Designing a minibinder against a HEPN domain protein

The target is a HEPN domain-containing protein from Enterobacteriaceae.

Target sequence: MESEARNFINSIIKNFKEAIGLINVLMLEPEEPDTLRLLHVKLEVIKAGIEQDIRLLTRSSLNSNAMLCLYPIHNALNALNYCLGILKHMPLNNQFYHDFEEVKHAVNALDAISGRVFTKP

Starting binder sequence: SEEEELVKAALKLLKKEGFDEKEFVEGFSSNPEELKKEKKKFAKIIKKYFPDLSDDKIQLLMVQVFMKLTGLN

Backbone model:
């Protein structure tokens, strides 16, 4: 049960970091249509994967340690949703940069909390 | 497909050249400036073996390699 929740949280962190990486590529303003299509499609797939991991995490028996991760997970997902909404209608604006920093801050908080509450054996 | 074969070939060549895959993945997820540094190192190796690939094709290949290395395929 604890190891199952840890696995979902690690998957969520990995997926957020992948999304950050793909968004960084979009910020380089690639012009090639196949590249743009790939990036947007994969970001939606990543978001759906995060949402599924959250559903599985909340259906598992959460201990108090796993519950500490839920707030930063939801913060990161909400900020990511705003970023993806703006990315569909380029160019980027100040709201996008604010939301993207919130994704990074929330993911860093999640990563730090997860490291503290799921100490290495 | 030709795209899948190119990704597989790129991964073999990157390994042959001693390319730091961990650093590449970490730089990708940092910021655009760190991503540009990793893109430059990636492109240098790819152009050595595929000199006729355009910069746009190399950038697409880079994204596909990142996704393969992280298991996002």
């Amino acid at each position: 049960m604890e190891s199952e929740a840890r696995n979902f949280i690690n998957s969520i962190i990995k997926n957020f970091k992948e999304a950050i990486g793909l968004i960084n590529v979009l910020m380089l303003e690639p012009e090639e249509p196949d590249t743009l299509r790939l990036l947007h499609v994969k970001l939606e797939v990543i978001k759906a994967g995060i949402e599924q991991d959250i559903r599985l995490l909340t259906r598992s028996s959460l201990n108090s340690n796993a519950m500490l991760c839920l707030y930063p997970i939801h913060n990161a997902l909400n900020a990511l949703n705003y970023c993806l909404g703006i990315l569909k209608h380029m160019p980027l604006n100040n709201q996008f940069y604010h939301d993207f920093e919130e994704v990074k801050h929330a993911v860093n908080a999640l990563d730090a909390i997860s490291g503290r509450v799921f100490t290495k054996p | 497909s030709e795209e899948e074969e190119l990704v597989k070939a790129a991964l073999k060549l990157l390994k042959k050249e001693g390319f730091d895959e961990k650093e590449f993945v970490e730089g990708f997820s940092s910021n655009p400036e760190e991503l540009k540094k990793e893109k430059k190192k990636f492109a240098k190796i790819i152009k050595k073996y595929f000199p006729d690939l355009s910069d746009d094709k190399i950038q697409l290949l880079m994204v596909q390699v990142f996704m393969k290395l992280t298991g996002l395929n």

Every structure and every effect on binding described here is computed, not measured.

The starting binder is our first reference. Its F28, in helix 2, rests against target G21 and V25 and makes a backbone hydrogen bond to N24, while its D56, in helix 4, touches target E32. What happens with F28M and D56N together?

Result: The modelled interface deteriorates sharply, with no reliable placement of the binder. A flat ring may suit the surface over a glycine better than flexible methionine, though either substitution could be responsible.

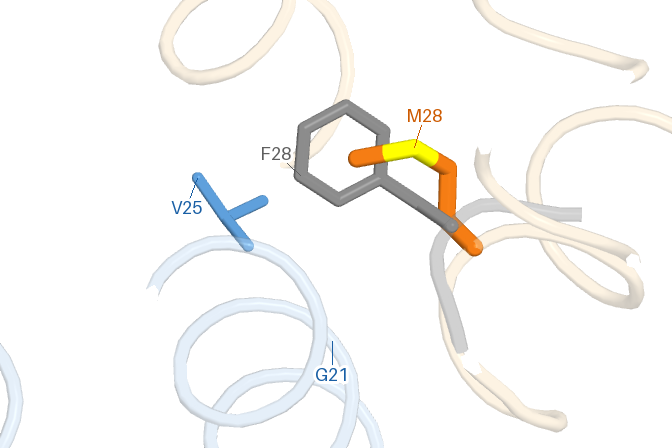
F28M beside target G21 and V25, with the old side chain gray, the new one orange and target residues blue. Only one of the repeated predictions is pictured each time, with dashes for its possible hydrogen bonds; the text goes by what most predictions agree on, which may be fewer bonds.

Binder loop residue N31 grazes target N24, and another, L72, lies against target I46. How does the pair N31H and L72Q fare?

Result: It underperforms badly in silico, and its docking is uncertain. Polar glutamine may be a poor partner for I46, but this step cannot separate the substitutions.

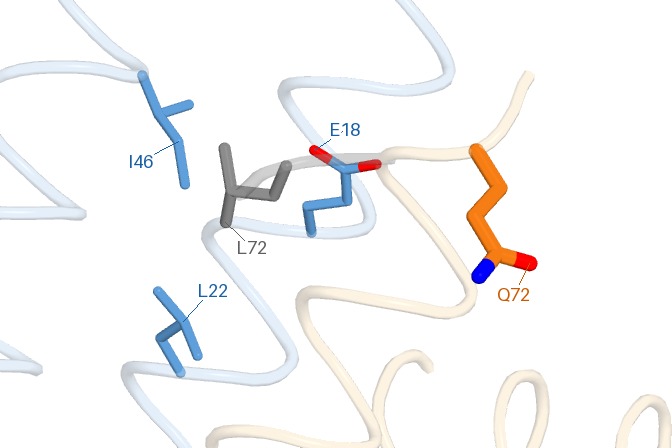
L72Q with target E18, L22 and I46.

Q59, in binder helix 4, only brushes target V25 and P30. What does Q59Y do?

Result: The variant underperforms in silico. Tyrosine does settle against both residues, and binder S30 and P32 gain contacts with target K104 and L28, respectively. However, binder V63 loses target L39, and that hydrophobic contact may be worth more than the gains.

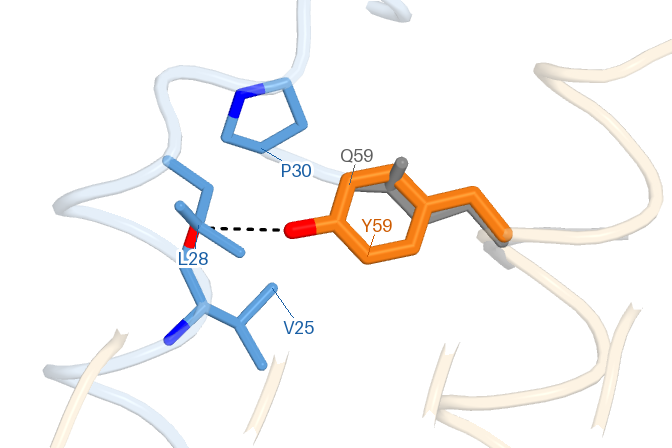
Q59Y with target V25, L28 and P30.

Binder V63, also in helix 4, sits against target V25 and L39. What follows from V63K?

Result: The modelled interface deteriorates greatly, leaving no dependable arrangement of the chains. The likely cause is the cost of burying a charge among hydrophobic side chains.

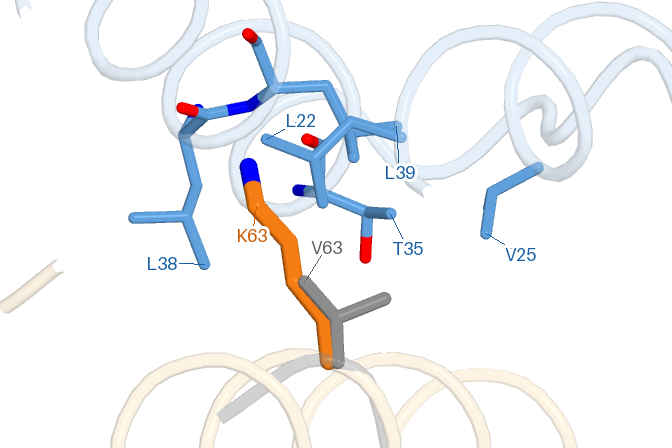
V63K with target L22, V25, T35, L38 and L39.

P32, in binder helix 3, touches target M27, and M67, in binder helix 4, meets target L38 and K42. What if we combine P32T and M67F?

Result: The pair underperforms by a wide margin in silico and cannot be placed with confidence. Losing proline's rigidity or crowding the interface with a stiff ring could each explain it.

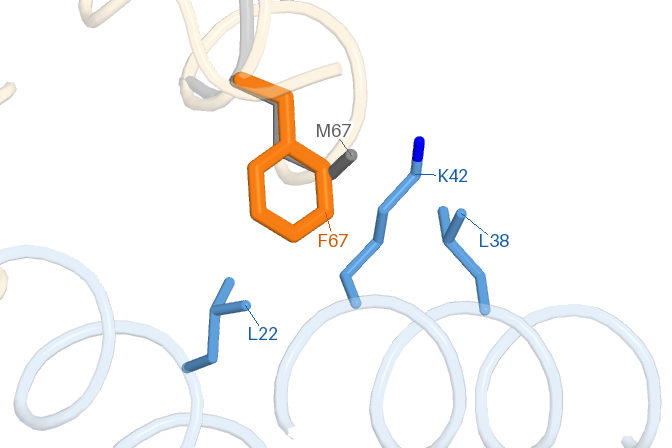
M67F with target L22, L38 and K42.

S30, in binder helix 2, makes only glancing contact with target I20, N24 and K104. How does S30N compare with the reference?

Result: The modelled interface deteriorates severely, and the binding mode becomes unclear. Such light contacts do not explain this, though the position may need a small side chain.

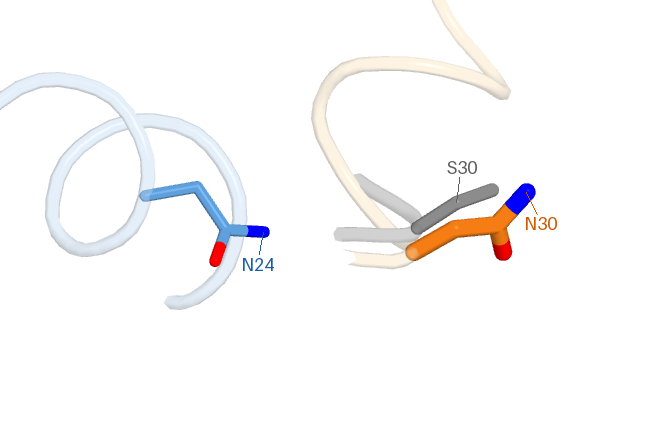
S30N with target N24.

Return to binder N31, at the fringe of target N24. What does N31H do alone?

Result: It underperforms heavily in silico, with no trustworthy docking. N31H is therefore enough to account for the earlier loss alongside L72Q. Perhaps the loop cannot accommodate a ring.

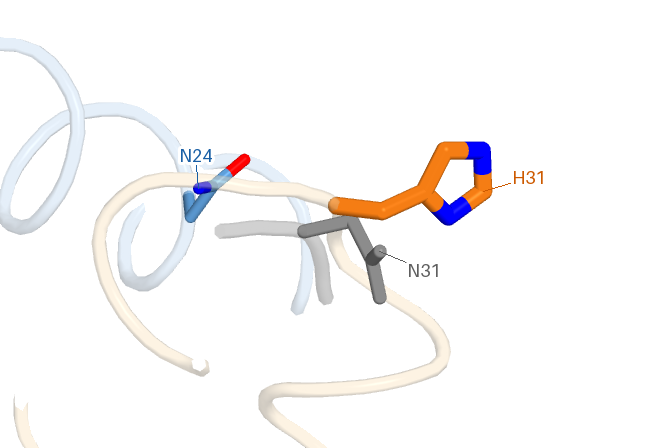
N31H with target N24.

Binder F28 covers target G21 and V25, with a backbone hydrogen bond to N24. What comes of adding a hydroxyl through F28Y?

Result: The modelled interface deteriorates steeply, and the binder's position is left in doubt. The hydroxyl probably lacks room or a polar partner on this patch.

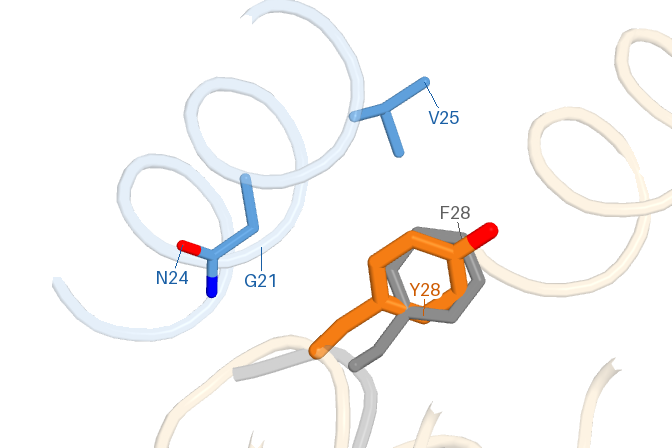
F28Y with target G21, N24 and V25.

S29, in binder helix 2, touches target K17 and hydrogen bonds to its backbone, while binder loop residue G71 skims target K14. What should we expect from S29D with G71E?

Result: In silico the pair falls far below the reference, without a credible complex. Nearby lysines do not guarantee salt bridges, and losing serine's hydroxyl or glycine's backbone freedom may be costly.

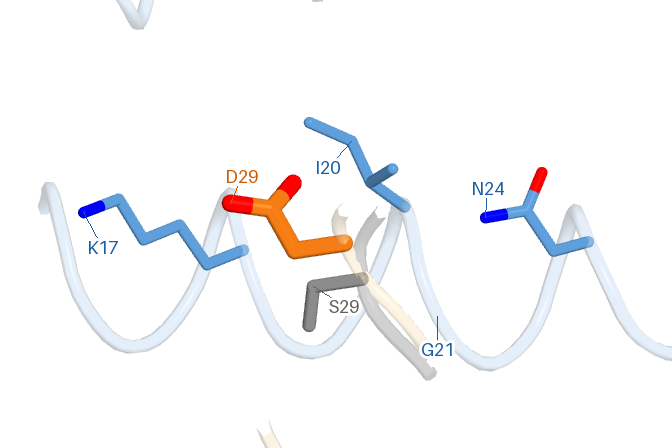
S29D with target K17, I20, G21 and N24.

F66, in binder helix 4, leans on target E18 and L22, and binder L72 on target I46. Where do F66I and L72F take us?

Result: The modelled interface deteriorates drastically, and no convincing fit emerges. Both positions stay hydrophobic, which suggests that shape matters at one or both.

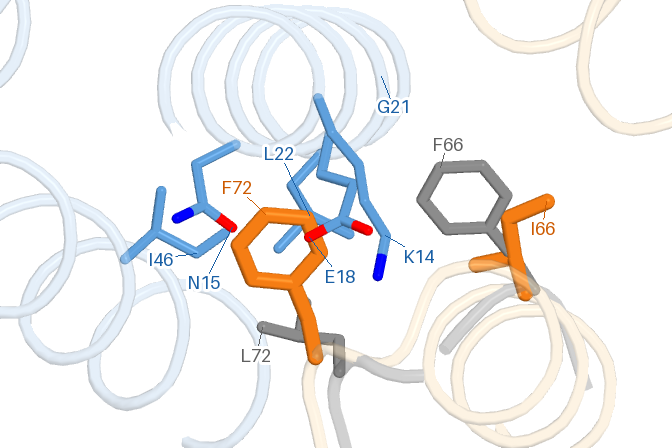
F66I and L72F with target residues including E18, L22 and I46.

The reference is still the starting binder, whose S29 touches target K17 and bonds to its backbone. What does S29K do?

Result: The modelled interface improves greatly, and this variant becomes the reference. Lysine stays against K17 but gives up the hydrogen bond. Binder M67 gains target L22, and binder L72 gains a backbone hydrogen bond to target K42. Target E18 loses its contact with binder F66 and its hydrogen bond to binder T70. A small reseating of the binder may lie behind the gain, which the lysine's own contact does not explain.

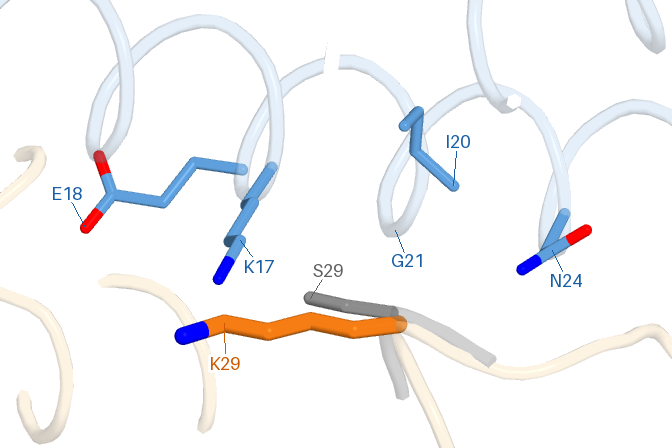
S29K with target K17, E18, I20, G21 and N24.

L60, in binder helix 4, lies against target T35. How does L60R fare?

Result: It greatly underperforms the new reference in silico, with no secure placement. Although target E32 and D34 are nearby, arginine may be too long or too polar for the space leucine fills.

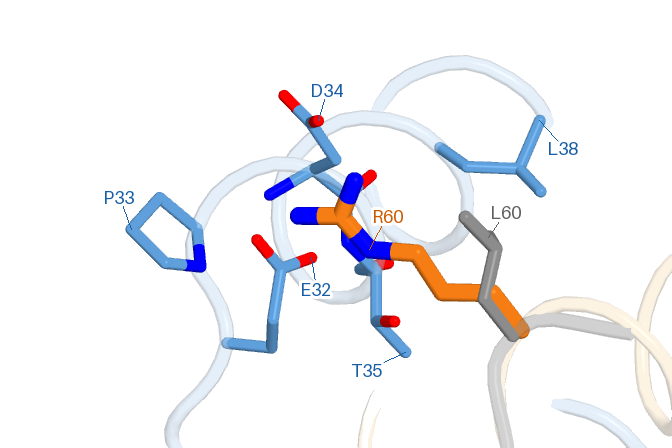
L60R with target E32, P33, D34, T35 and L38.

Binder M67 now touches target L22, L38 and K42. What happens with M67L?

Result: The variant outperforms the reference in silico and replaces it. Leucine keeps the same partners, while binder L60 gains target D34 and binder V63 gains target L38. Its compact, branched shape may let helix 4 sit closer.

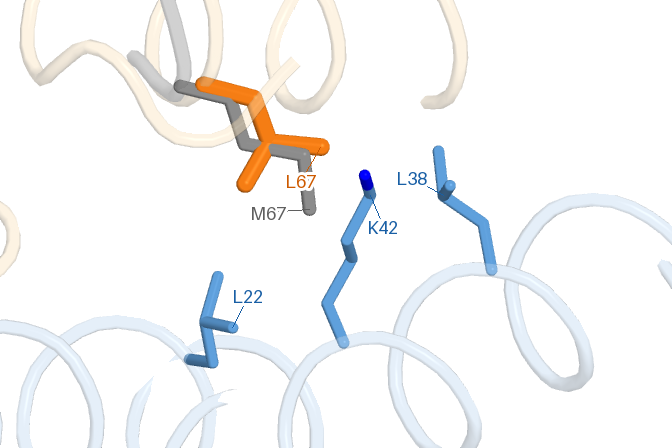
M67L with target L22, L38 and K42.

Binder D56 touches target E32. Binder L72 now meets target E18 and I46 and has its backbone hydrogen bond to K42. What does a step combining D56N and L72Q bring?

Result: The modelled interface deteriorates, and neither substitution is kept. N56 still touches E32. Q72 keeps its contact with E18 and hydrogen bonds to target N15 and E18, but loses I46 and K42. The new bonds may not repay those losses, although removing the charge at binder position 56 could also contribute.

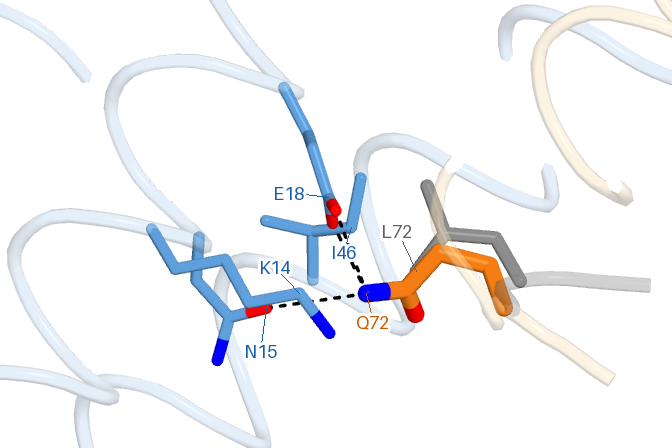
L72Q with target K14, N15, E18 and I46.

Along binder helix 4, Q59 lightly touches target V25 and P30, and Q64 just reaches target L38. What about Q59I with Q64R?

Result: This pair underperforms severely in silico, leaving the docking unresolved. Isoleucine might fit the helix poorly, or arginine might bring charge too near a hydrophobic patch.

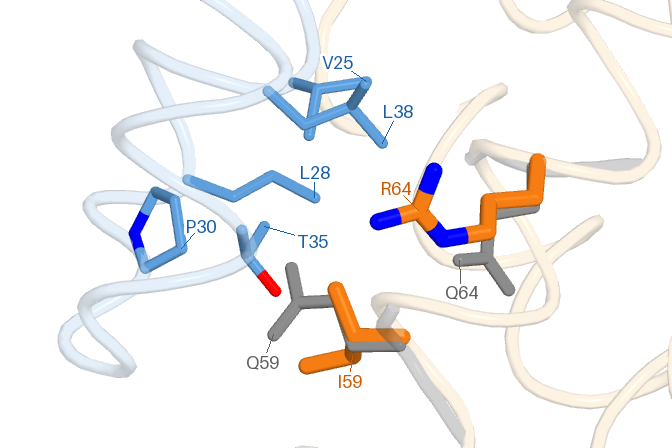
Q59I and Q64R with target V25, L28, P30, T35 and L38.

M62, in binder helix 4, has no consistent contact with the target. What is the effect of M62F?

Result: The modelled interface deteriorates sharply. Phenylalanine makes no lasting target contact either, so the contacts offer no explanation. The ring may disturb the binder's own packing.

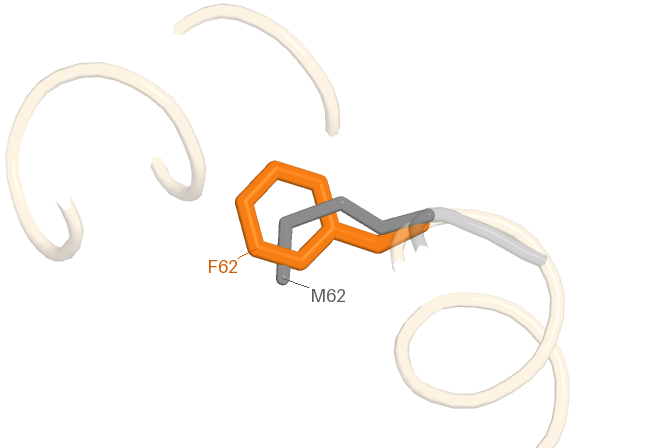
M62F, with no target residue close enough to be drawn.

Binder N31 still grazes target N24. T70, in binder helix 4, touches target E18 and makes a backbone hydrogen bond to target K14. How do N31S and T70I fare together?

Result: The modelled interface improves, and both substitutions enter the reference. S31 remains in faint contact with N24, and binder P32 now reaches that residue too. I70 keeps E18 but loses the bond to K14, while binder L72 leaves E18. A smaller loop residue or better packing along the glutamate's carbon chain could help, but neither substitution can be credited alone.

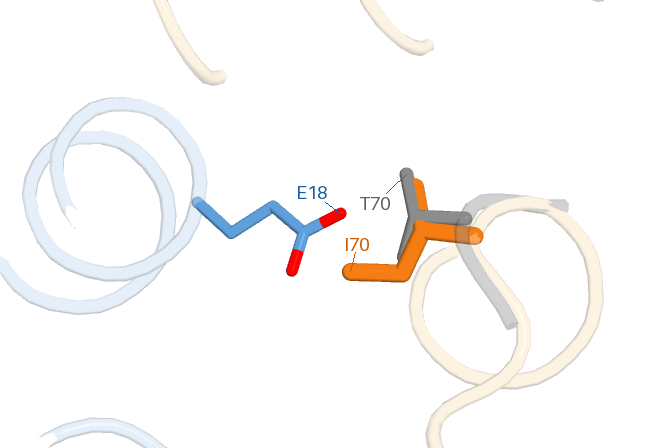
T70I with target E18.

The best design overall carries S29K, N31S, M67L and T70I. It far outperforms the starting binder in silico, and its interface is predicted with confidence.

Final binder sequence: SEEEELVKAALKLLKKEGFDEKEFVEGFKSSPEELKKEKKKFAKIIKKYFPDLSDDKIQLLMVQVFLKLIGLN

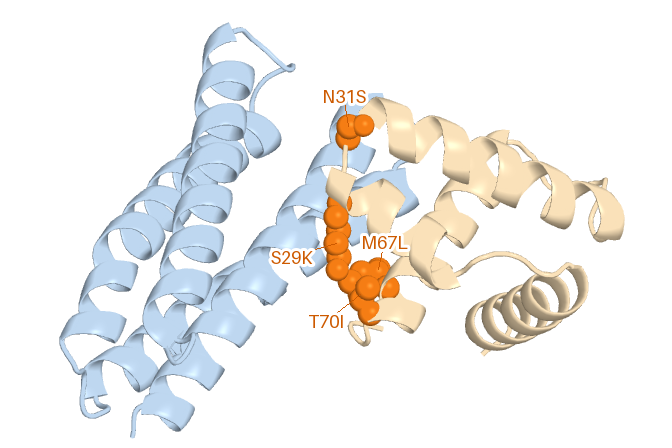
The final complex, with the target pale blue, the binder pale orange and side chains that differ from the start as orange spheres.

So what does this target want from a binder? The predictions favor closely fitted hydrophobic side chains. In binder helix 4, that means L60 against target D34 and T35, V63 against V25, L38 and L39, F66 against L22, and leucine rather than methionine at position 67 against L22, L38 and K42. Binder F28 supplies an unsubstituted ring over target G21 and V25, and binder L72 reaches target I46. In binder helix 3, P32, L35 and K36 together cover target N24, V25, M27 and L28, while binder D56 meets target E32, though none of these is tested alone.

Around this core, the predictions favor lysine at binder position 29, serine at 30, and serine at 31 paired with isoleucine at 70. They disfavor positive charge at 60 or 63, tyrosine at 28 or 59, asparagine at 30, histidine at 31 and phenylalanine at 62. Extra hydrogen bonds do not ensure a better modelled interface, and positions that hardly meet the target are not necessarily free to change.